Shaping a minibinder against a transcriptional regulator

The target was a transcriptional regulator, annotated as a modular protein, and this sequence may be one domain of it: MSDLAAALDVVGARWALLIVEQLLDGPQRYGDLQRALGVPTNMLAIRLRELEDAGVLARLPLRHNTRAYALTERGLALRESIQALGTWAAAGRPAYSTPPNSEVTEPSTKTS

The starting design was an 82-residue minibinder: SLSPEDVAAALADASLEEQLAFLEAYREVFARWGRPGVAAARVRGPDGDKEKLLDQFSLEELDEIIRRERRRVREERRRRAQ

In silico complex, binder last:
Amino acid sequence: MSDLAAALDVVGARWALLIVEQLLDGPQRYGDLQRALGVPTNMLAIRLRELEDAGVLARLPLRHNTRAYALTERGLALRESIQALGTWAAAGRPAYSTPPNSEVTEPSTKTS
Amino acid sequence: SLSPEDVAAALADASLEEQLAFLEAYREVFARWGRPGVAAARVRGPDGDKEKLLDQFSLEELDEIIRRERRRVREERRRRAQ
């Protein structure tokens, strides 16, 4: 099995990398994640459990029966990979060529 | 949403039992997967009066801290039962 295939077994499901991305700047509660991502609640619960089981994030108890989800060191290591995917996706978007079928305008000013 | 400072503040205001539950969960994750990203939390070390960031303790130091906190919880429960 390739290293990429092994990575996808962990983070290849829908929402998984978006959940990791959302947690890169610090822990969040379940409701914060749900609101930020707009993911169906049963799907979010499943993805969080899978990521926890794989050691990408941890569920930590706080006061008043609340819980925080925080990335582990393994999860934080995905930062550069997520950034690289975003860069690749942005560079591959077609520039608008004609209205009204134009897609996102290529932002020459946004490259600087 | 929770900043690292929000987590630290929540733990500072938490009961002794809630602080212990957090430390136990943190320690188990650390042992298996490495430190969770809650670096702003501060805890007094096993031998010192000075609080340090949670991510500065070894697993051995965390185990010593947890043993201390378990004793404190047991003592508090005993006093309440009298």
């Amino acid at each position: 099995m390739s290293d990429l295939a092994a990575a996808l077994d962990v983070v290849g499901a829908r929402w998984a990398l978006l959940i990791v991305e959302q947690l890169l700047d610090g822990p969040q509660r379940y409701g914060d994640l749900q609101r930020a991502l707009g993911v169906p609640t049963n799907m979010l619960a499943i993805r969080l459990r899978e990521l926890e089981d794989a050691g990408v994030l941890a569920r930590l108890p706080l006061r008043h029966n609340t819980r925080a989800y925080a990335l582990t060191e393994r999860g934080l290591a995905l930062r550069e990979s997520i950034q690289a995917l975003g860069t690749w996706a942005a560079a591959g978007r077609p520039a608008y060529s004609t209205p009204p079928n134009s897609e996102v305008t290529e932002p020459s000013t946004k490259t600087s | 949403s929770l900043s690292p400072e929000d987590v630290a503040a929540a733990l500072a205001d938490a009961s002794l039992e809630e602080q212990l539950a957090f430390l136990e969960a943190y320690r188990e994750v650390f042992a298996r997967w490495g430190r969770p990203g809650v670096a702003a939390a501060r805890v007094r070390g096993p031998d010192g009066d000075k609080e340090k960031l949670l991510d500065q303790f070894s697993l051995e130091e965390l185990d010593e801290i947890i043993r201390r906190e378990r004793r404190r919880v047991r003592e508090e429960r005993r006093r309440r039962a009298q």

The site centered on target strands carrying A58, L60, P61, L62 and R63. To one side lay the target's P27, Q28 and R29, and to the other its A54, G55 and the stretch from L71 to E73. The binder laid its second helix across this surface through E18, F22, A25, V29 and W33. The loop after that helix made backbone hydrogen bonds to target L71 and E73, while the binder's amino terminus reached the patch around target Q28.

Every structure and outcome here was a prediction, with no binding experiment behind it. Each design was made from the running best and compared with it.

The first design carried F22I, which was predicted to destabilize the complex severely. In the binder's second helix, F22 had rested against target L60 and L62, and with isoleucine the binder could no longer be placed with confidence. Both side chains are hydrophobic, so the likely difference was shape: a flat ring can span two leucines where a shorter, branched side chain may fall short. The mutation was dropped.

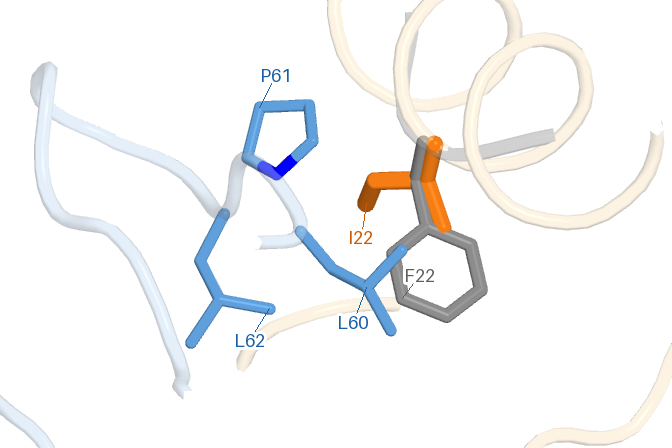
F22I laid onto the earlier pose, with the old side chain in gray, the new one in orange and target L60, P61 and L62 in blue. These views use one predicted model apiece and draw its polar contacts as dashes; the text counts only contacts that most of the models share.

W33H, farther along the same helix, gave a predicted loss. The tryptophan had covered target A54, G55 and T72, and histidine no longer reached A54. Elsewhere, binder L11 came away from target L62, and binder P36 from target L60. The smaller ring may have changed how the binder sat, though no single lost contact could be blamed. The starting design remained the running best.

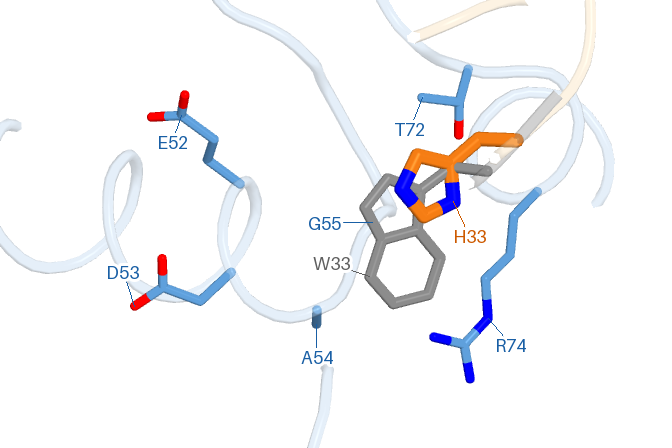
W33H, with target A54, G55 and T72 among the surrounding residues.

Next came V29T/W33H, which left predicted binding about where it was. Threonine, similar in shape to valine, kept the contact with target A58. H33 touched only G55 of the tryptophan's former partners, and binder A10 gained a contact with target L62. Since histidine alone had cost something, V29T apparently offset it, but the contacts did not make clear how. Neither mutation was kept.

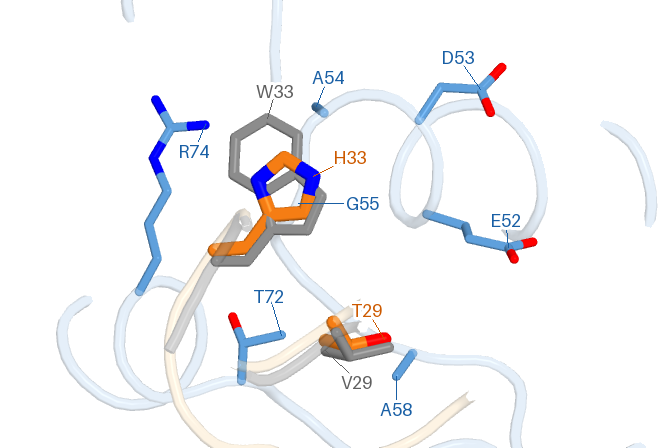
V29T/W33H beside target A54, G55, A58 and T72.

D13Y/F22I was far inferior by the score and was discarded. D13, in the binder's first helix, had only grazed target R63, while F22 had lain across target L60 and L62. No reliable bound arrangement emerged for this design. F22I had done the same alone, so the result said little about tyrosine except that it offered no rescue.

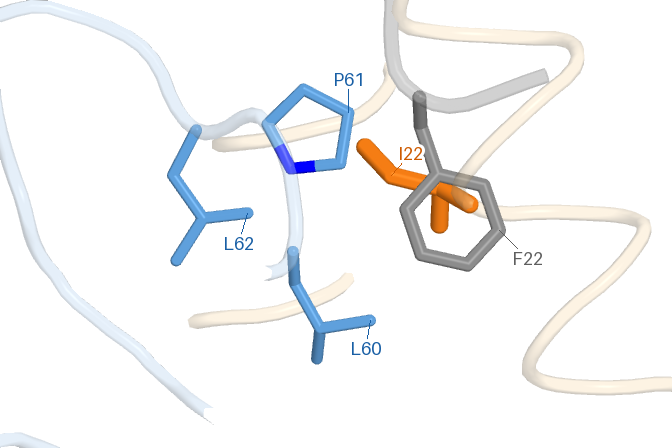
The F22I mutation near target L60, P61 and L62.

A10E/G37A was predicted to boost binding greatly. In the binder's first helix, A10 had hardly reached target R63, whereas the longer, negatively charged glutamate formed a salt bridge with target R29. In the binder's loop, A37 kept the backbone hydrogen bond that glycine had made with target L71. Binder A14 also settled against target R63, while binder L11 left target L62. Charge pairing could have helped, as could a loop made less flexible by alanine, but the mutations came together and neither could take the credit alone. Both were carried forward in the new running best.

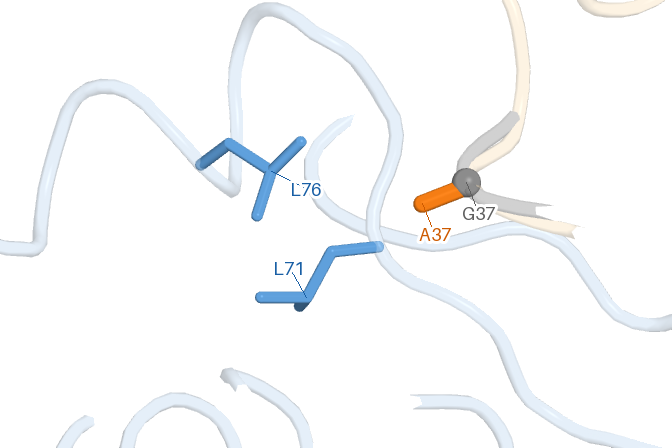
G37A with target L71 and L76.

With S1E/V38L, the prediction was for diminished binding. At the binder's tip, S1 had brushed target D32, and glutamate stayed only loosely near Q28 and D32. In the loop, V38 had made glancing contact with target L60 and A70, and leucine pressed against both, along with target P27. An acid near D32 may have been repelled, or the larger leucine may have strained the loop. Closer packing was no guarantee of a better design, and the pair was set aside.

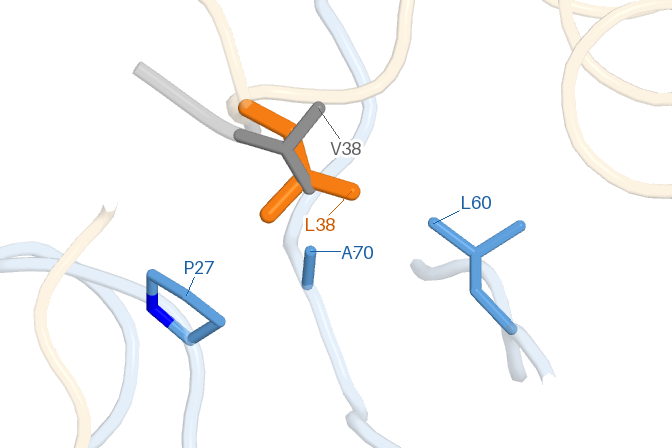
V38L among target P27, L60 and A70.

W33L produced a large predicted loss and was not kept. Leucine still touched target G55 and T72 but missed A54. The neighboring loop also suffered: binder R35 lost its backbone hydrogen bond and packing with target E73, and binder P36 lost target A58. This suggested that the broad tryptophan ring helped seat the end of the helix and the loop beyond it in a way leucine could not.

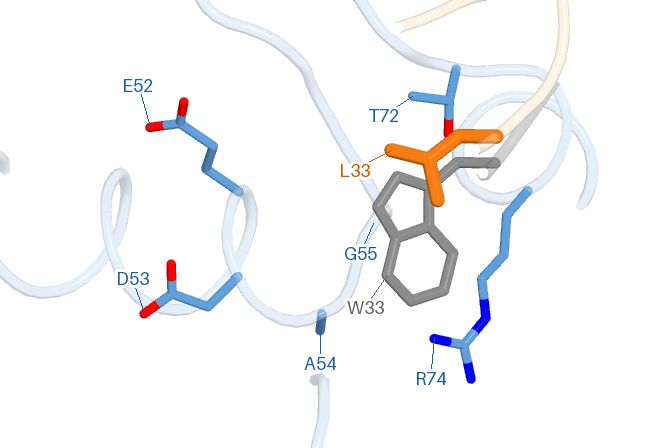
W33L facing target A54, G55, T72 and R74.

D13E made no appreciable difference by the score. In the running best, binder D13 already leaned on target R63, and glutamate, one carbon longer, kept that contact and added a salt bridge. Surface ion pairs often repay little more than the cost of shedding water and immobilizing flexible side chains, which may have been the case here. Aspartate stayed.

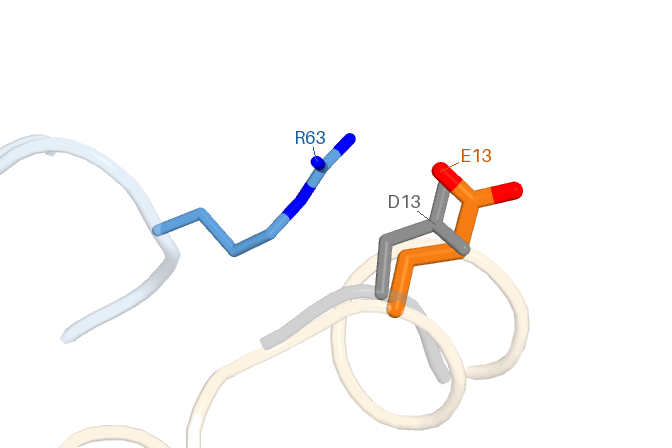
D13E next to target R63.

F22I was then made on the running best containing A10E/G37A, and it was predicted to diminish binding sharply. Once the ring lying over target L60 and L62 was replaced, the binder again had no dependable placement. The gains elsewhere evidently could not make up for this substitution, so F22 was retained.

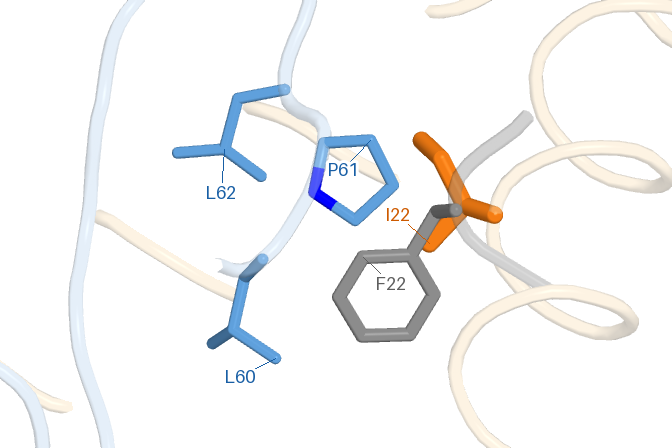
F22I superimposed on the earlier design's pose, beside target L60, P61 and L62.

The design with E18T was inferior by the score. From the binder's second helix, E18 had run alongside target R63 and hydrogen bonded to the backbone of target H64. Threonine gave up both and touched target L62 instead. It was probably too short to reach that backbone, and the glutamate was kept.

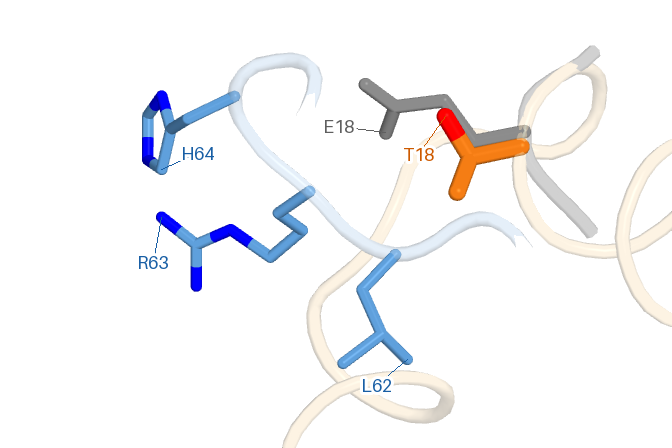
E18T alongside target L62, R63 and H64.

P4D, near the start of the binder's first helix, was predicted to stabilize the complex. Proline had made no consistent contact with the target, and aspartate only skimmed target D25, G26 and P27. Nearby, however, binder L2 gained a backbone hydrogen bond to target D32. The benefit may therefore have been indirect: aspartate suits the first turn of a helix, and removing the rigid proline could have let the terminus settle differently. P4D joined the running best.

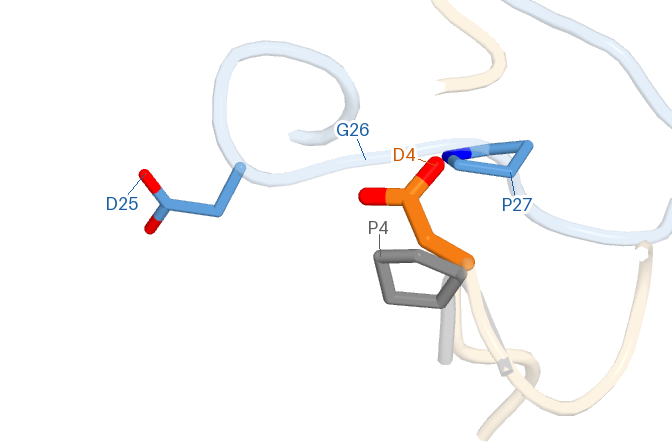
P4D near target D25, G26 and P27.

A large predicted loss followed from E10A/R35Q. Binder E10 had paired with target R29 and lain against target L62 and R63, whereas alanine lost the salt bridge and scarcely met the other two. Q35 preserved the backbone hydrogen bond with target E73 but not arginine's packing there. Binder L2 also lost its bond to target D32, although binder L11 regained target L62. The result was consistent with a useful role for a long side chain at position 10, but R35Q could have contributed too. Both were rejected.

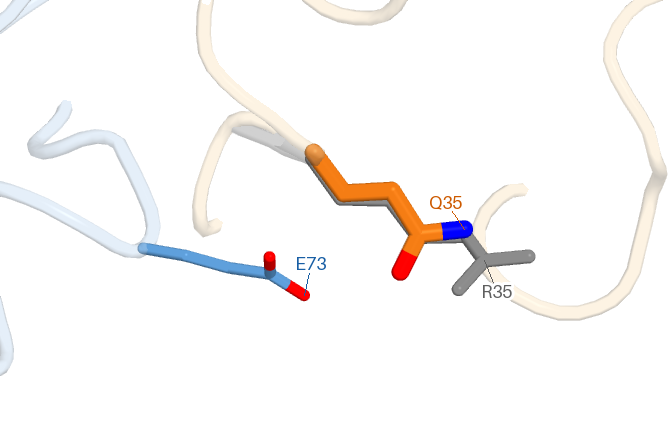
R35Q beside target E73.

A14W/V29L was predicted to destabilize the complex strongly. A14, in the loop between the binder's first two helices, had sat against target R63, and V29 against target A58. With both enlarged, no trustworthy pose was found. Crowding at one or both positions was a plausible cause, though their effects could not be separated. The smaller residues stayed.

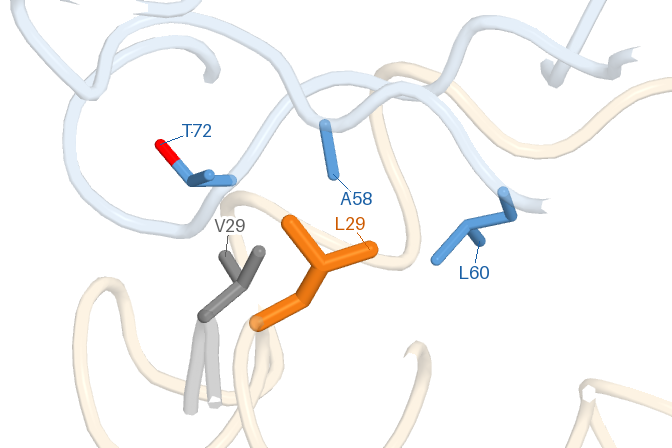
V29L laid onto the earlier pose, with target A58, L60 and T72.

E10Q left predicted binding essentially unchanged. Glutamine lost the salt bridge to target R29, yet it still lay along target L62 and R63 and added a hydrogen bond to the backbone of R63. The negative charge thus seemed dispensable when a polar side chain of similar length could find another partner. The running best kept E10.

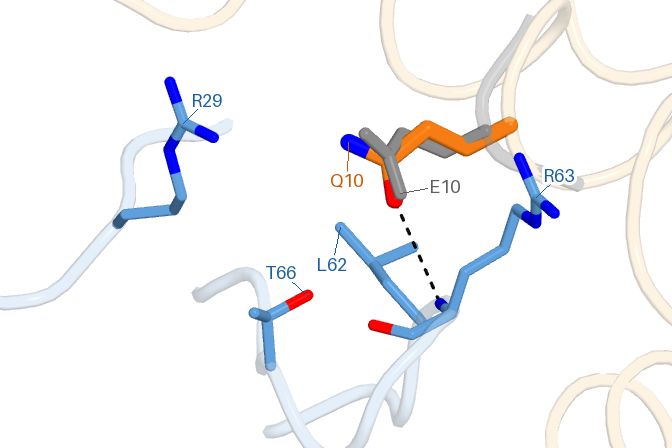
E10Q with target R29, L62, R63 and T66.

W33L, this time on the running best containing P4D, was far inferior by the score. Tryptophan had contacted target A54, G55, T72 and R74, and leucine held only G55 and T72. Binder A37 gained packing against target L71, but binder L2 came away from target P27, Q28 and R29. The secondary losses differed between the two leucine designs, yet both hinted that position 33 influenced how the rest of the binder sat. Tryptophan remained.

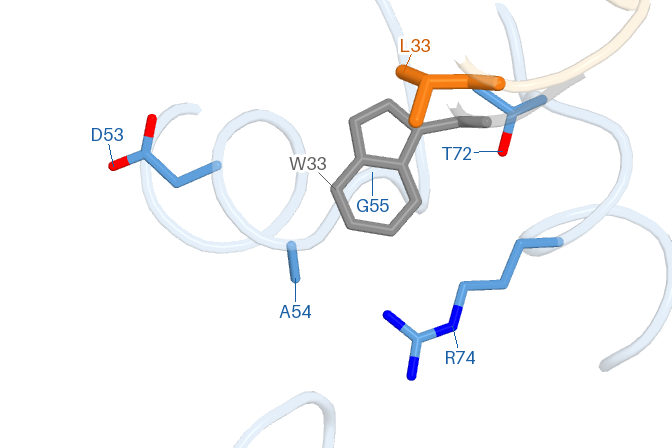
W33L amid target D53, A54, G55, T72 and R74.

L2Y, in the binder's amino-terminal loop, brought a predicted gain. Leucine had touched target P27, Q28, R29 and A68, with a backbone hydrogen bond to target D32. Tyrosine lay against Q28, R29 and D32, and the backbone hydrogen bond now went to Q28. A flat ring with a polar tip plausibly suited this largely polar patch better than a purely aliphatic side chain. The mutation was carried forward.

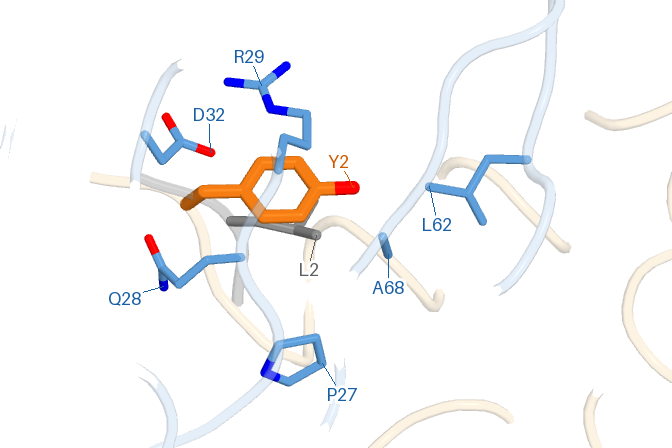
L2Y with target P27, Q28, R29, D32 and A68.

The overall best design carried L2Y/P4D/A10E/G37A and was far superior to the start by the score, with a confidently predicted interface. Its sequence was: SYSDEDVAAELADASLEEQLAFLEAYREVFARWGRPAVAAARVRGPDGDKEKLLDQFSLEELDEIIRRERRRVREERRRRAQ

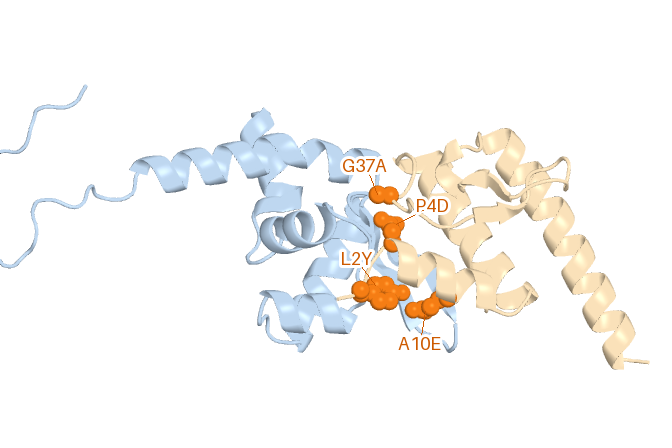
The whole final complex, with the target in pale blue, the binder in pale orange and the side chains that differ from the start as orange spheres.

Taken together, the predictions favored a binder anchored by its second helix. That meant an aromatic F22 over target L60 and L62, a broad W33 over target A54, G55 and T72, and an E18 long enough to reach the backbone of target H64. The compact A25 and V29 met target P61 and A58. Beyond the helix, binder R35 and A37 held target E73 and L71 through backbone hydrogen bonds.

Toward the binder's amino terminus, the predictions favored tyrosine at position 2, against target Q28, R29 and D32, and aspartate over proline at position 4. Glutamate and glutamine served about equally at position 10, although E10 was not among the final model's contacts and its benefit was never separated from that of A37.

The changes to avoid, by these predictions, were isoleucine at binder position 22, threonine at 18 and leucine at 33, where histidine was tolerated only alongside V29T. The pairs A14W/V29L, S1E/V38L and E10A/R35Q were also disfavored. An extra salt bridge or a bulkier side chain did not by itself ensure a predicted gain, and every design that advanced kept both aromatic anchors while adjusting the residues around them.